Client: A tryptophan stands out on a helix at this site, in a LuxR family transcriptional regulator from Pseudomonadota. What does my nanobody make of it and its neighbors?

The target sequence is: MNELAERPLFLNLSSPLSLREREVLRWSAQGKTSYEIGIILGLTERTINFHIAKSIMKLDASNKTHAVVKAVLLGLIVFA

The starting nanobody is: QVQLVESGGGSVQAGGSLRLSCAASGSINIINSMGWYRQAPGKQRELVAAINRDGLIVYADFVKGRFTISRDNAKNTVYLQMNSLKPEDTAVYYCKAIQDGDPNGDDFETYWGQGTQVTVSS

This is the structural model for those sequences.
Amino acid sequence: MNELAERPLFLNLSSPLSLREREVLRWSAQGKTSYEIGIILGLTERTINFHIAKSIMKLDASNKTHAVVKAVLLGLIVFA
Amino acid sequence: QVQLVESGGGSVQAGGSLRLSCAASGSINIINSMGWYRQAPGKQRELVAAINRDGLIVYADFVKGRFTISRDNAKNTVYLQMNSLKPEDTAVYYCKAIQDGDPNGDDFETYWGQGTQVTVSS
Repeated sequence: MNELAERPLFLNLSSPLSLREREVLRWSAQGKTSYEIGIILGLTERTINFHIAKSIMKLDASNKTHAVVKAVLLGLIVFA
Repeated sequence: QVQLVESGGGSVQAGGSLRLSCAASGSINIINSMGWYRQAPGKQRELVAAINRDGLIVYADFVKGRFTISRDNAKNTVYLQMNSLKPEDTAVYYCKAIQDGDPNGDDFETYWGQGTQVTVSS
């Protein structure tokens, strides 16, 4: 059994943000706090903050505002 | 499969009141959040209010105390009491529900109602 196929060749560079991360940033772009986003999505505030922190890291951003702007510019979320 | 049915829409004069209801039925598990959204012609759908299963609430800024969301968990029903209605509140009002889908924690199921028309004349 040979499971050592080269991982880089099957590694698909899909969206850097998960569906949950994109949804959280979209609400953030509309000015909602993590507390409010938790209520809207039926998740805890802590879970929302976790997704924001992951988004900041994945986008190499300095903070939430910067991550939101980067996500819009990259087409990962739509700002209305 | 969850179905959401809105009721209570209609026409009122400015300053009037309406009470919207939305009942969820079907294969209900745990509905973590319910909410009301509205869409006027030519505009994007926007949040009006949301309530989670613990009874915590978010209102849009334009509500300014005029609307009250509430939830009856036993009936899987969400309500929107709309007071002091203005012509700018004219829109189709949609109910939304979010249910746990995947017990592994990263998935949820979003359901929308078909909408109920609210018309506020001056």

Consultant: Every structure and change in binding here is computed, and none is measured. Numbering runs sequentially along each chain, without an antibody scheme.

Binder framework residues Y37 and L47 rest on that tryptophan, target W27. CDR2 covers target Y35, E36, I39 and I40, CDR1 meets the backbone of target I39 and I40 and touches G42, and CDR3 reaches target R20 and L41. Each candidate is compared with the incumbent, the best design so far.

Client: What does I51L do in CDR2?

Consultant: It is predicted to be deleterious. Binder I51 only grazes target I39, and leucine makes no lasting contact. So little interface is involved that I suspect isoleucine's shape matters for supporting CDR2 itself.

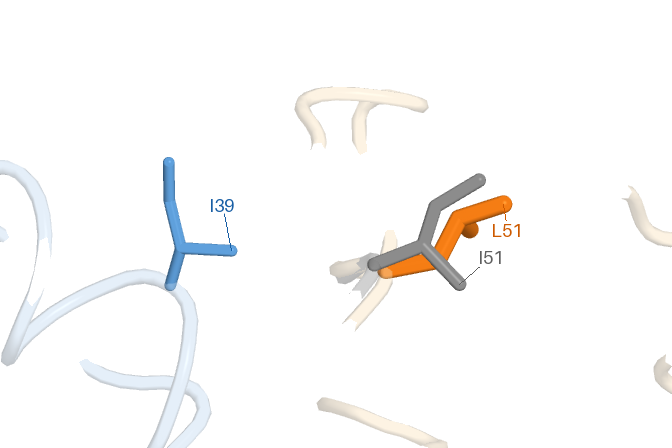
I51L beside target I39, with the old side chain gray, the new one orange and target residues blue. Here and below, any dashes link polar atoms that lie close in one sampled model; the discussion ignores those that don't recur across predictions.

Client: And F108W, in CDR3?

Consultant: That edit is predicted to boost binding, and it joins the incumbent. Phenylalanine lies against target R20. Tryptophan keeps that contact, adds a backbone hydrogen bond with R20, reaches target L41 and L43, and hydrogen-bonds to target E23. Its larger ring and NH group plausibly suit this mix of greasy and charged neighbors.

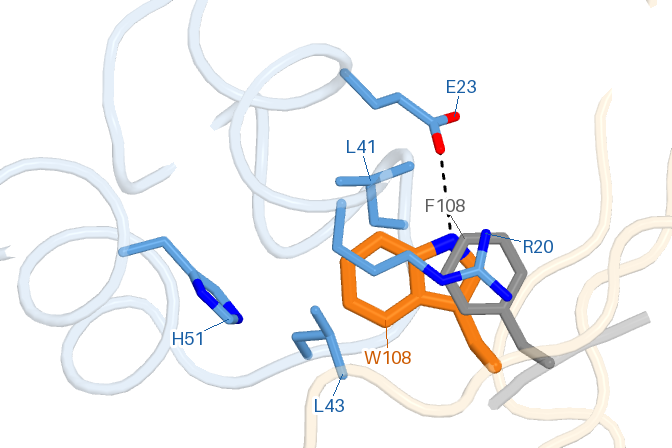
F108W with target R20, E23, L41, L43 and H51.

Client: What about W108E+E109Y in the same loop?

Consultant: The pair is computed to be unfavorable. All the tryptophan's contacts vanish, and neither new side chain settles on the target. The pose shifts, and target R20 trades its hydrogen bond with binder D106 for one with D102. Losing the ring is a likely cause, though the edits are not separated.

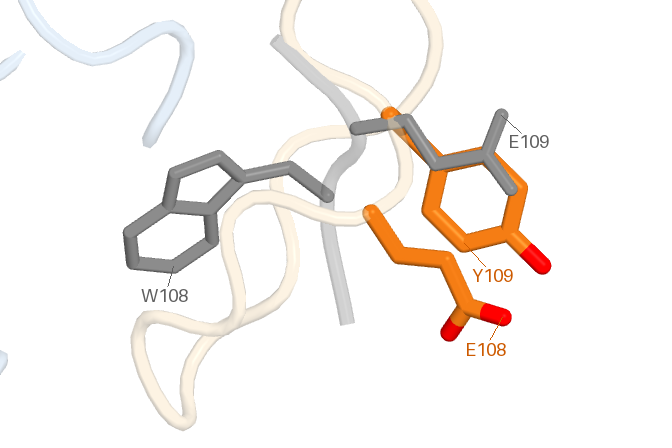
W108E+E109Y, with the old binder laid onto the new pose and no target residue near enough to draw.

Client: How does I51H fare?

Consultant: It is predicted to diminish binding sharply. The light touch on target I39 goes, while binder L56 gains contact with target Y35. Those changes hardly explain the drop; a polar ring may fit poorly within the nanobody.

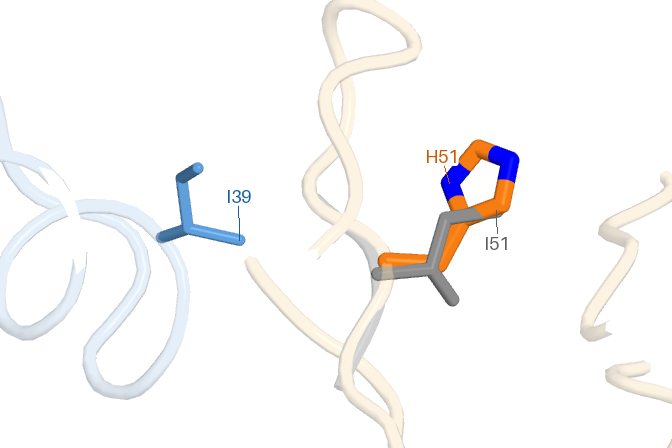
I51H near target I39.

Client: Suppose CDR2 carries I51F+L56I.

Consultant: That is predicted to be very harmful. Binder L56 lay against target I39, with I51 skimming it, but the candidate has no reliable pose from which to read new contacts. Given the other replacements at 51, I suspect the phenylalanine.

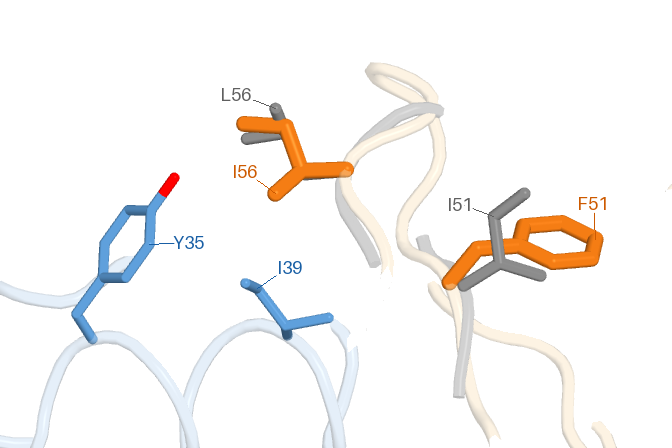
I51F+L56I with target Y35 and I39.

Client: What happens with N32D+D107H, in CDR1 and CDR3?

Consultant: The prediction is deleterious. Aspartate touches target G42 just as asparagine did. Binder H107 and G105 gain backbone hydrogen bonds with target R20, but binder D106 loses its own, and W108 loses its bond to target E23. The exchange may be a poor one, but neither edit can be blamed alone.

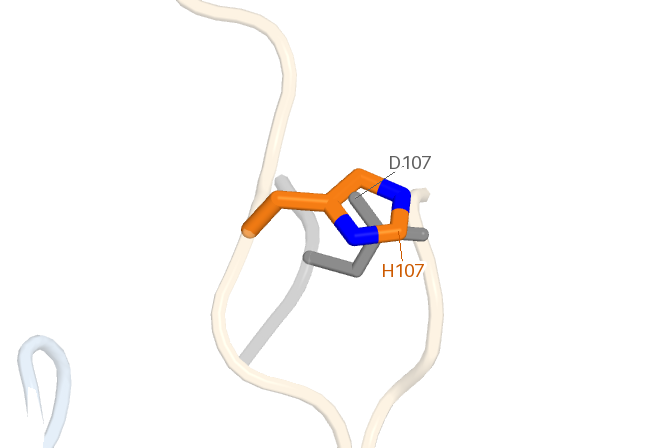
D107H, with the old binder laid onto the new pose and no target residue near enough to draw.

Client: And N32S+D100N, across the same loops?

Consultant: Together they are predicted to be beneficial, giving a new incumbent. Serine keeps the contact with target G42 and adds a hydrogen bond to its backbone. Binder position 100, previously out of steady contact, now brushes target G42 and L43, while binder P103 forms a backbone bond with target T44. Small, uncharged polar groups seem suited to this loop, though the credit is shared.

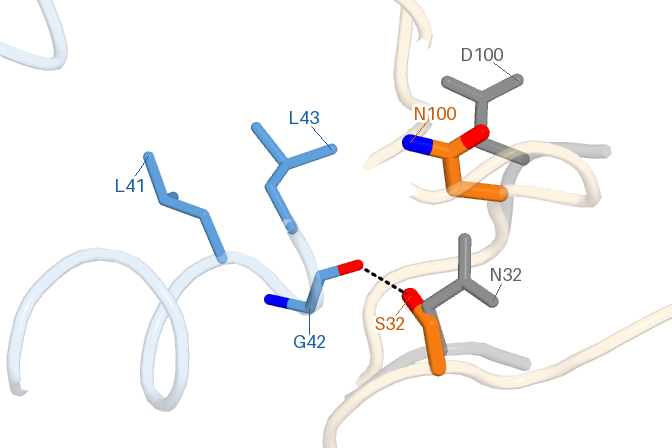
N32S+D100N with target L41, G42 and L43.

Client: What does S32D+S33T do to CDR1?

Consultant: It is computed to be strongly unfavorable. The serines bonded to the backbone of target G42, I39 and I40. Now the nanobody sits in a different pose, with its T33 against target M57 and its D32 grazing target A53. Added charge or bulk may disrupt the close backbone fit.

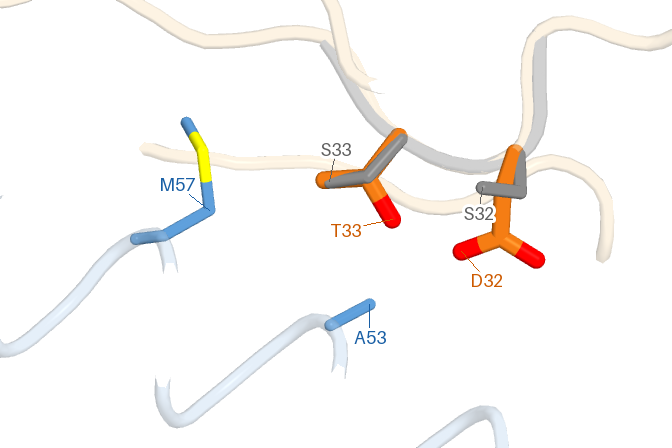
S32D+S33T with target A53 and M57, the old binder laid onto the new pose.

Client: How about L56I+D102I, in CDR2 and CDR3?

Consultant: Binding is predicted to diminish. Isoleucine 56 covers target Y35 and I39 as leucine did, while position 102 loses its faint contact with target L43. Binder N100 gains a bond to target G42, but P103 loses its bonds to target T44 and T47. That points tentatively to the CDR3 edit.

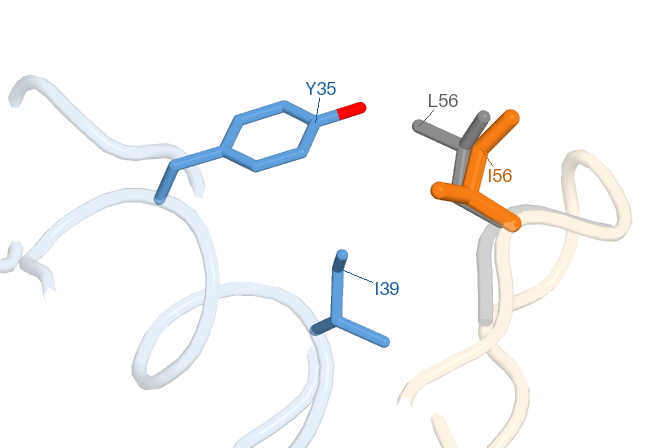
L56I with target Y35 and I39.

Client: What comes of I51Y+N52A in CDR2?

Consultant: A large deleterious effect is predicted. Binder N52 rested on target I39, which I51 grazed, and no trustworthy pose emerges afterward. Either the bulky ring or the shortened neighbor could be responsible.

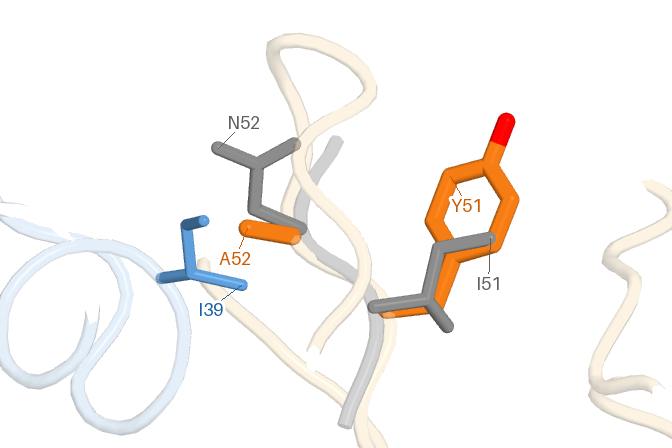
I51Y+N52A near target I39, with the variant laid onto the earlier design's pose.

Client: And L56K+T110D, in CDR2 and CDR3?

Consultant: This candidate is predicted to be helpful and becomes the incumbent. Lysine keeps leucine's contact with target I39, presumably through its hydrocarbon stem, but leaves target Y35. D110, replacing a threonine with no steady contact, sits near the like-charged target E23, which hardly explains a gain.

The benefit may be indirect. Binder N100 gains hydrogen bonds to target R20 and the L41 backbone, and binder V58 reaches target I40, although binder P103 and D106 lose their bonds. Neither edit is tested alone.

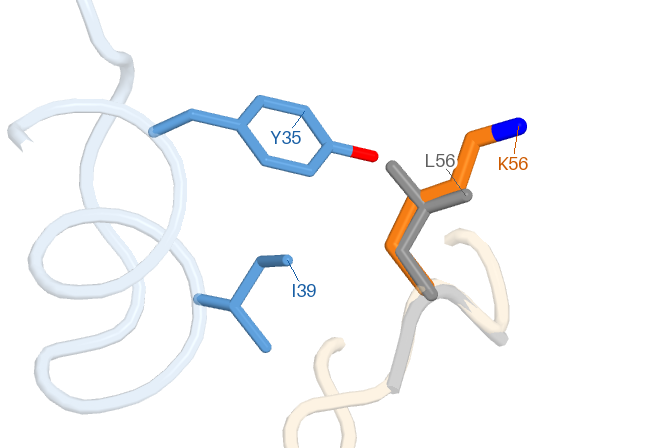
L56K with target Y35 and I39.

Client: What about I57Q in CDR2?

Consultant: It is predicted to be neutral, so the incumbent stays. Both side chains merely skim target I39, which may be why a polar replacement matters so little.

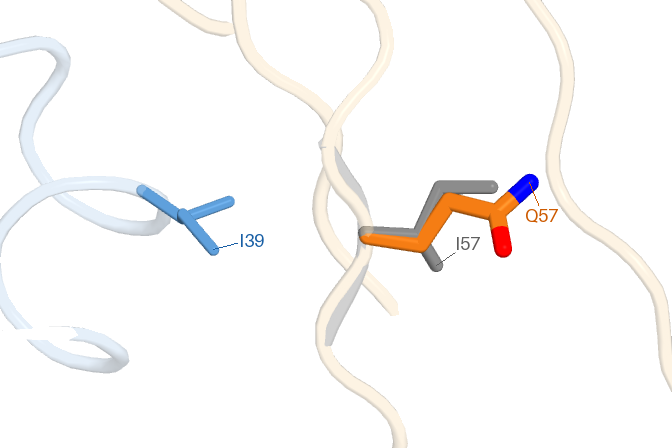
I57Q near target I39.

Client: How does S33D+N52H fare, spanning CDR1 and CDR2?

Consultant: It is computed to be highly unfavorable. Binder S33 bonded to the backbone of target I39 and I40, and N52 leaned on I39; the candidate has no dependable pose. Aspartate normally cannot donate a hydrogen bond to a backbone carbonyl as serine can, though the histidine may also contribute.

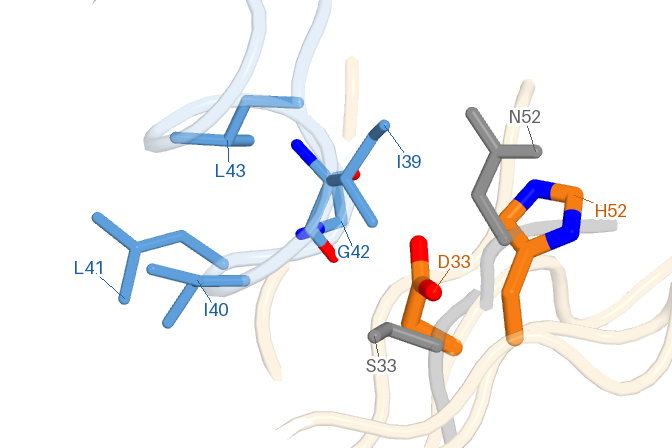
S33D+N52H with target I39, I40, L41, G42 and L43.

Client: And S33P+N100S, in CDR1 and CDR3?

Consultant: Those edits are predicted to diminish binding greatly. Proline touches target I40 and G42 but makes none of serine's hydrogen bonds. S100 loses asparagine's bonds to target R20, L41 and G42, along with its contact with L43, perhaps because it is too short. Binder N52 also leaves target I39.

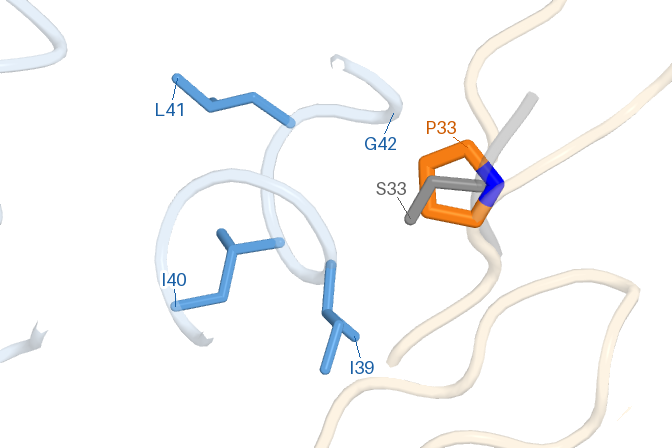
S33P with target I39, I40, L41 and G42.

Client: What does S33G do alone?

Consultant: It is predicted to be harmful. Glycine gives up the bonds to target I39 and I40 and only brushes G42. Binder N100 loses its hydrogen bonds too, and new ones from binder S32, P103 and W108 apparently fail to compensate. The serine hydroxyl seems to steady more than its own contacts.

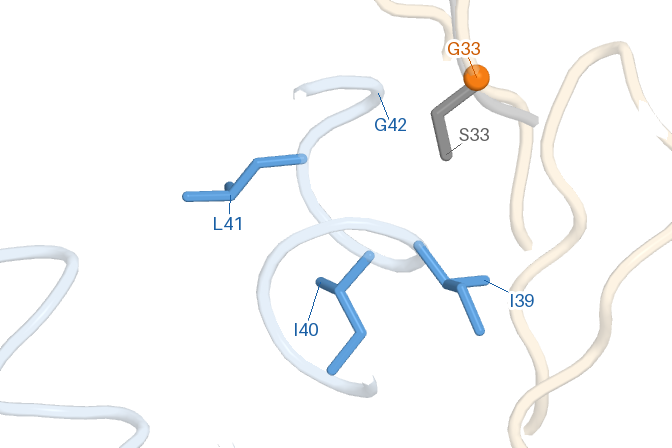
S33G with target I39, I40, L41 and G42.

Client: And its neighbor, with S32F?

Consultant: The computed effect is severely unfavorable. Phenylalanine still touches target G42, and binder W108 gains contact with target L43, but binder N100 loses its bonds to target R20, L41 and G42. The ring may crowd the place where CDR1 and CDR3 meet the target loop.

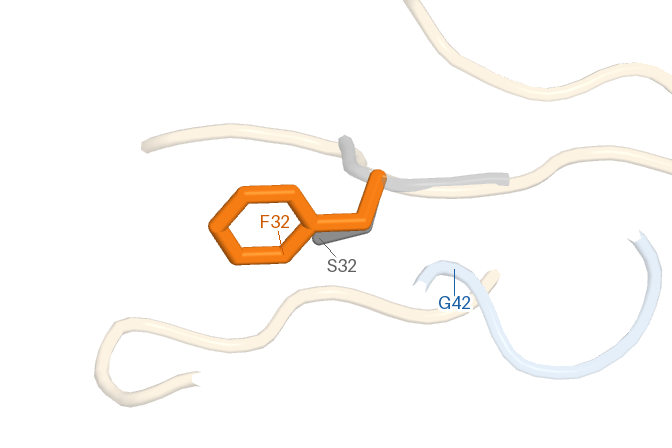
S32F beside target G42.

Client: Which design comes out best overall?

Consultant: The one carrying N32S+D100N+L56K+F108W+T110D. It has a confidently modelled interface and is predicted to bind far better than the start.

Its sequence is: QVQLVESGGGSVQAGGSLRLSCAASGSINIISSMGWYRQAPGKQRELVAAINRDGKIVYADFVKGRFTISRDNAKNTVYLQMNSLKPEDTAVYYCKAIQNGDPNGDDWEDYWGQGTQVTVSS

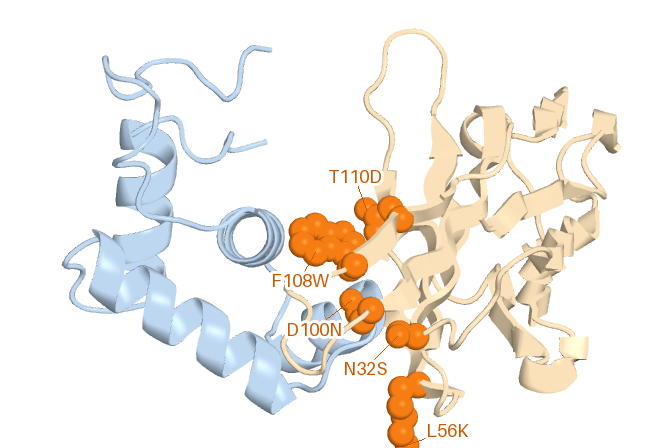
The final complex, with the target pale blue, the binder pale orange and side chains that differ from the start as orange spheres.

Client: So what does this target want from a binder?

Consultant: The predictions favor covering its hydrophobic patch while hydrogen-bonding to the backbone beside it. Binder Y37 and L47 cover target W27, while A50, N52, K56, V58 and I98 cover target I39, I40 and L41 between them. Of these, only 52 and 56 are varied, always alongside other edits.

For the backbone from target I39 to G42, they favor serine at binder 33, a small uncharged residue at 32, and asparagine at 100, which also reaches target R20. At binder 108 they favor a large aromatic ring. In the final model, this tryptophan lies against target L19 and R20, without its earlier bond to E23.

Binder 57 tolerates glutamine, whereas 51 is best left as isoleucine despite its slight contact. The predictions argue against replacing binder S33, putting bulk at 32 or removing the ring at 108, and candidates with aspartate at 32 also fare poorly.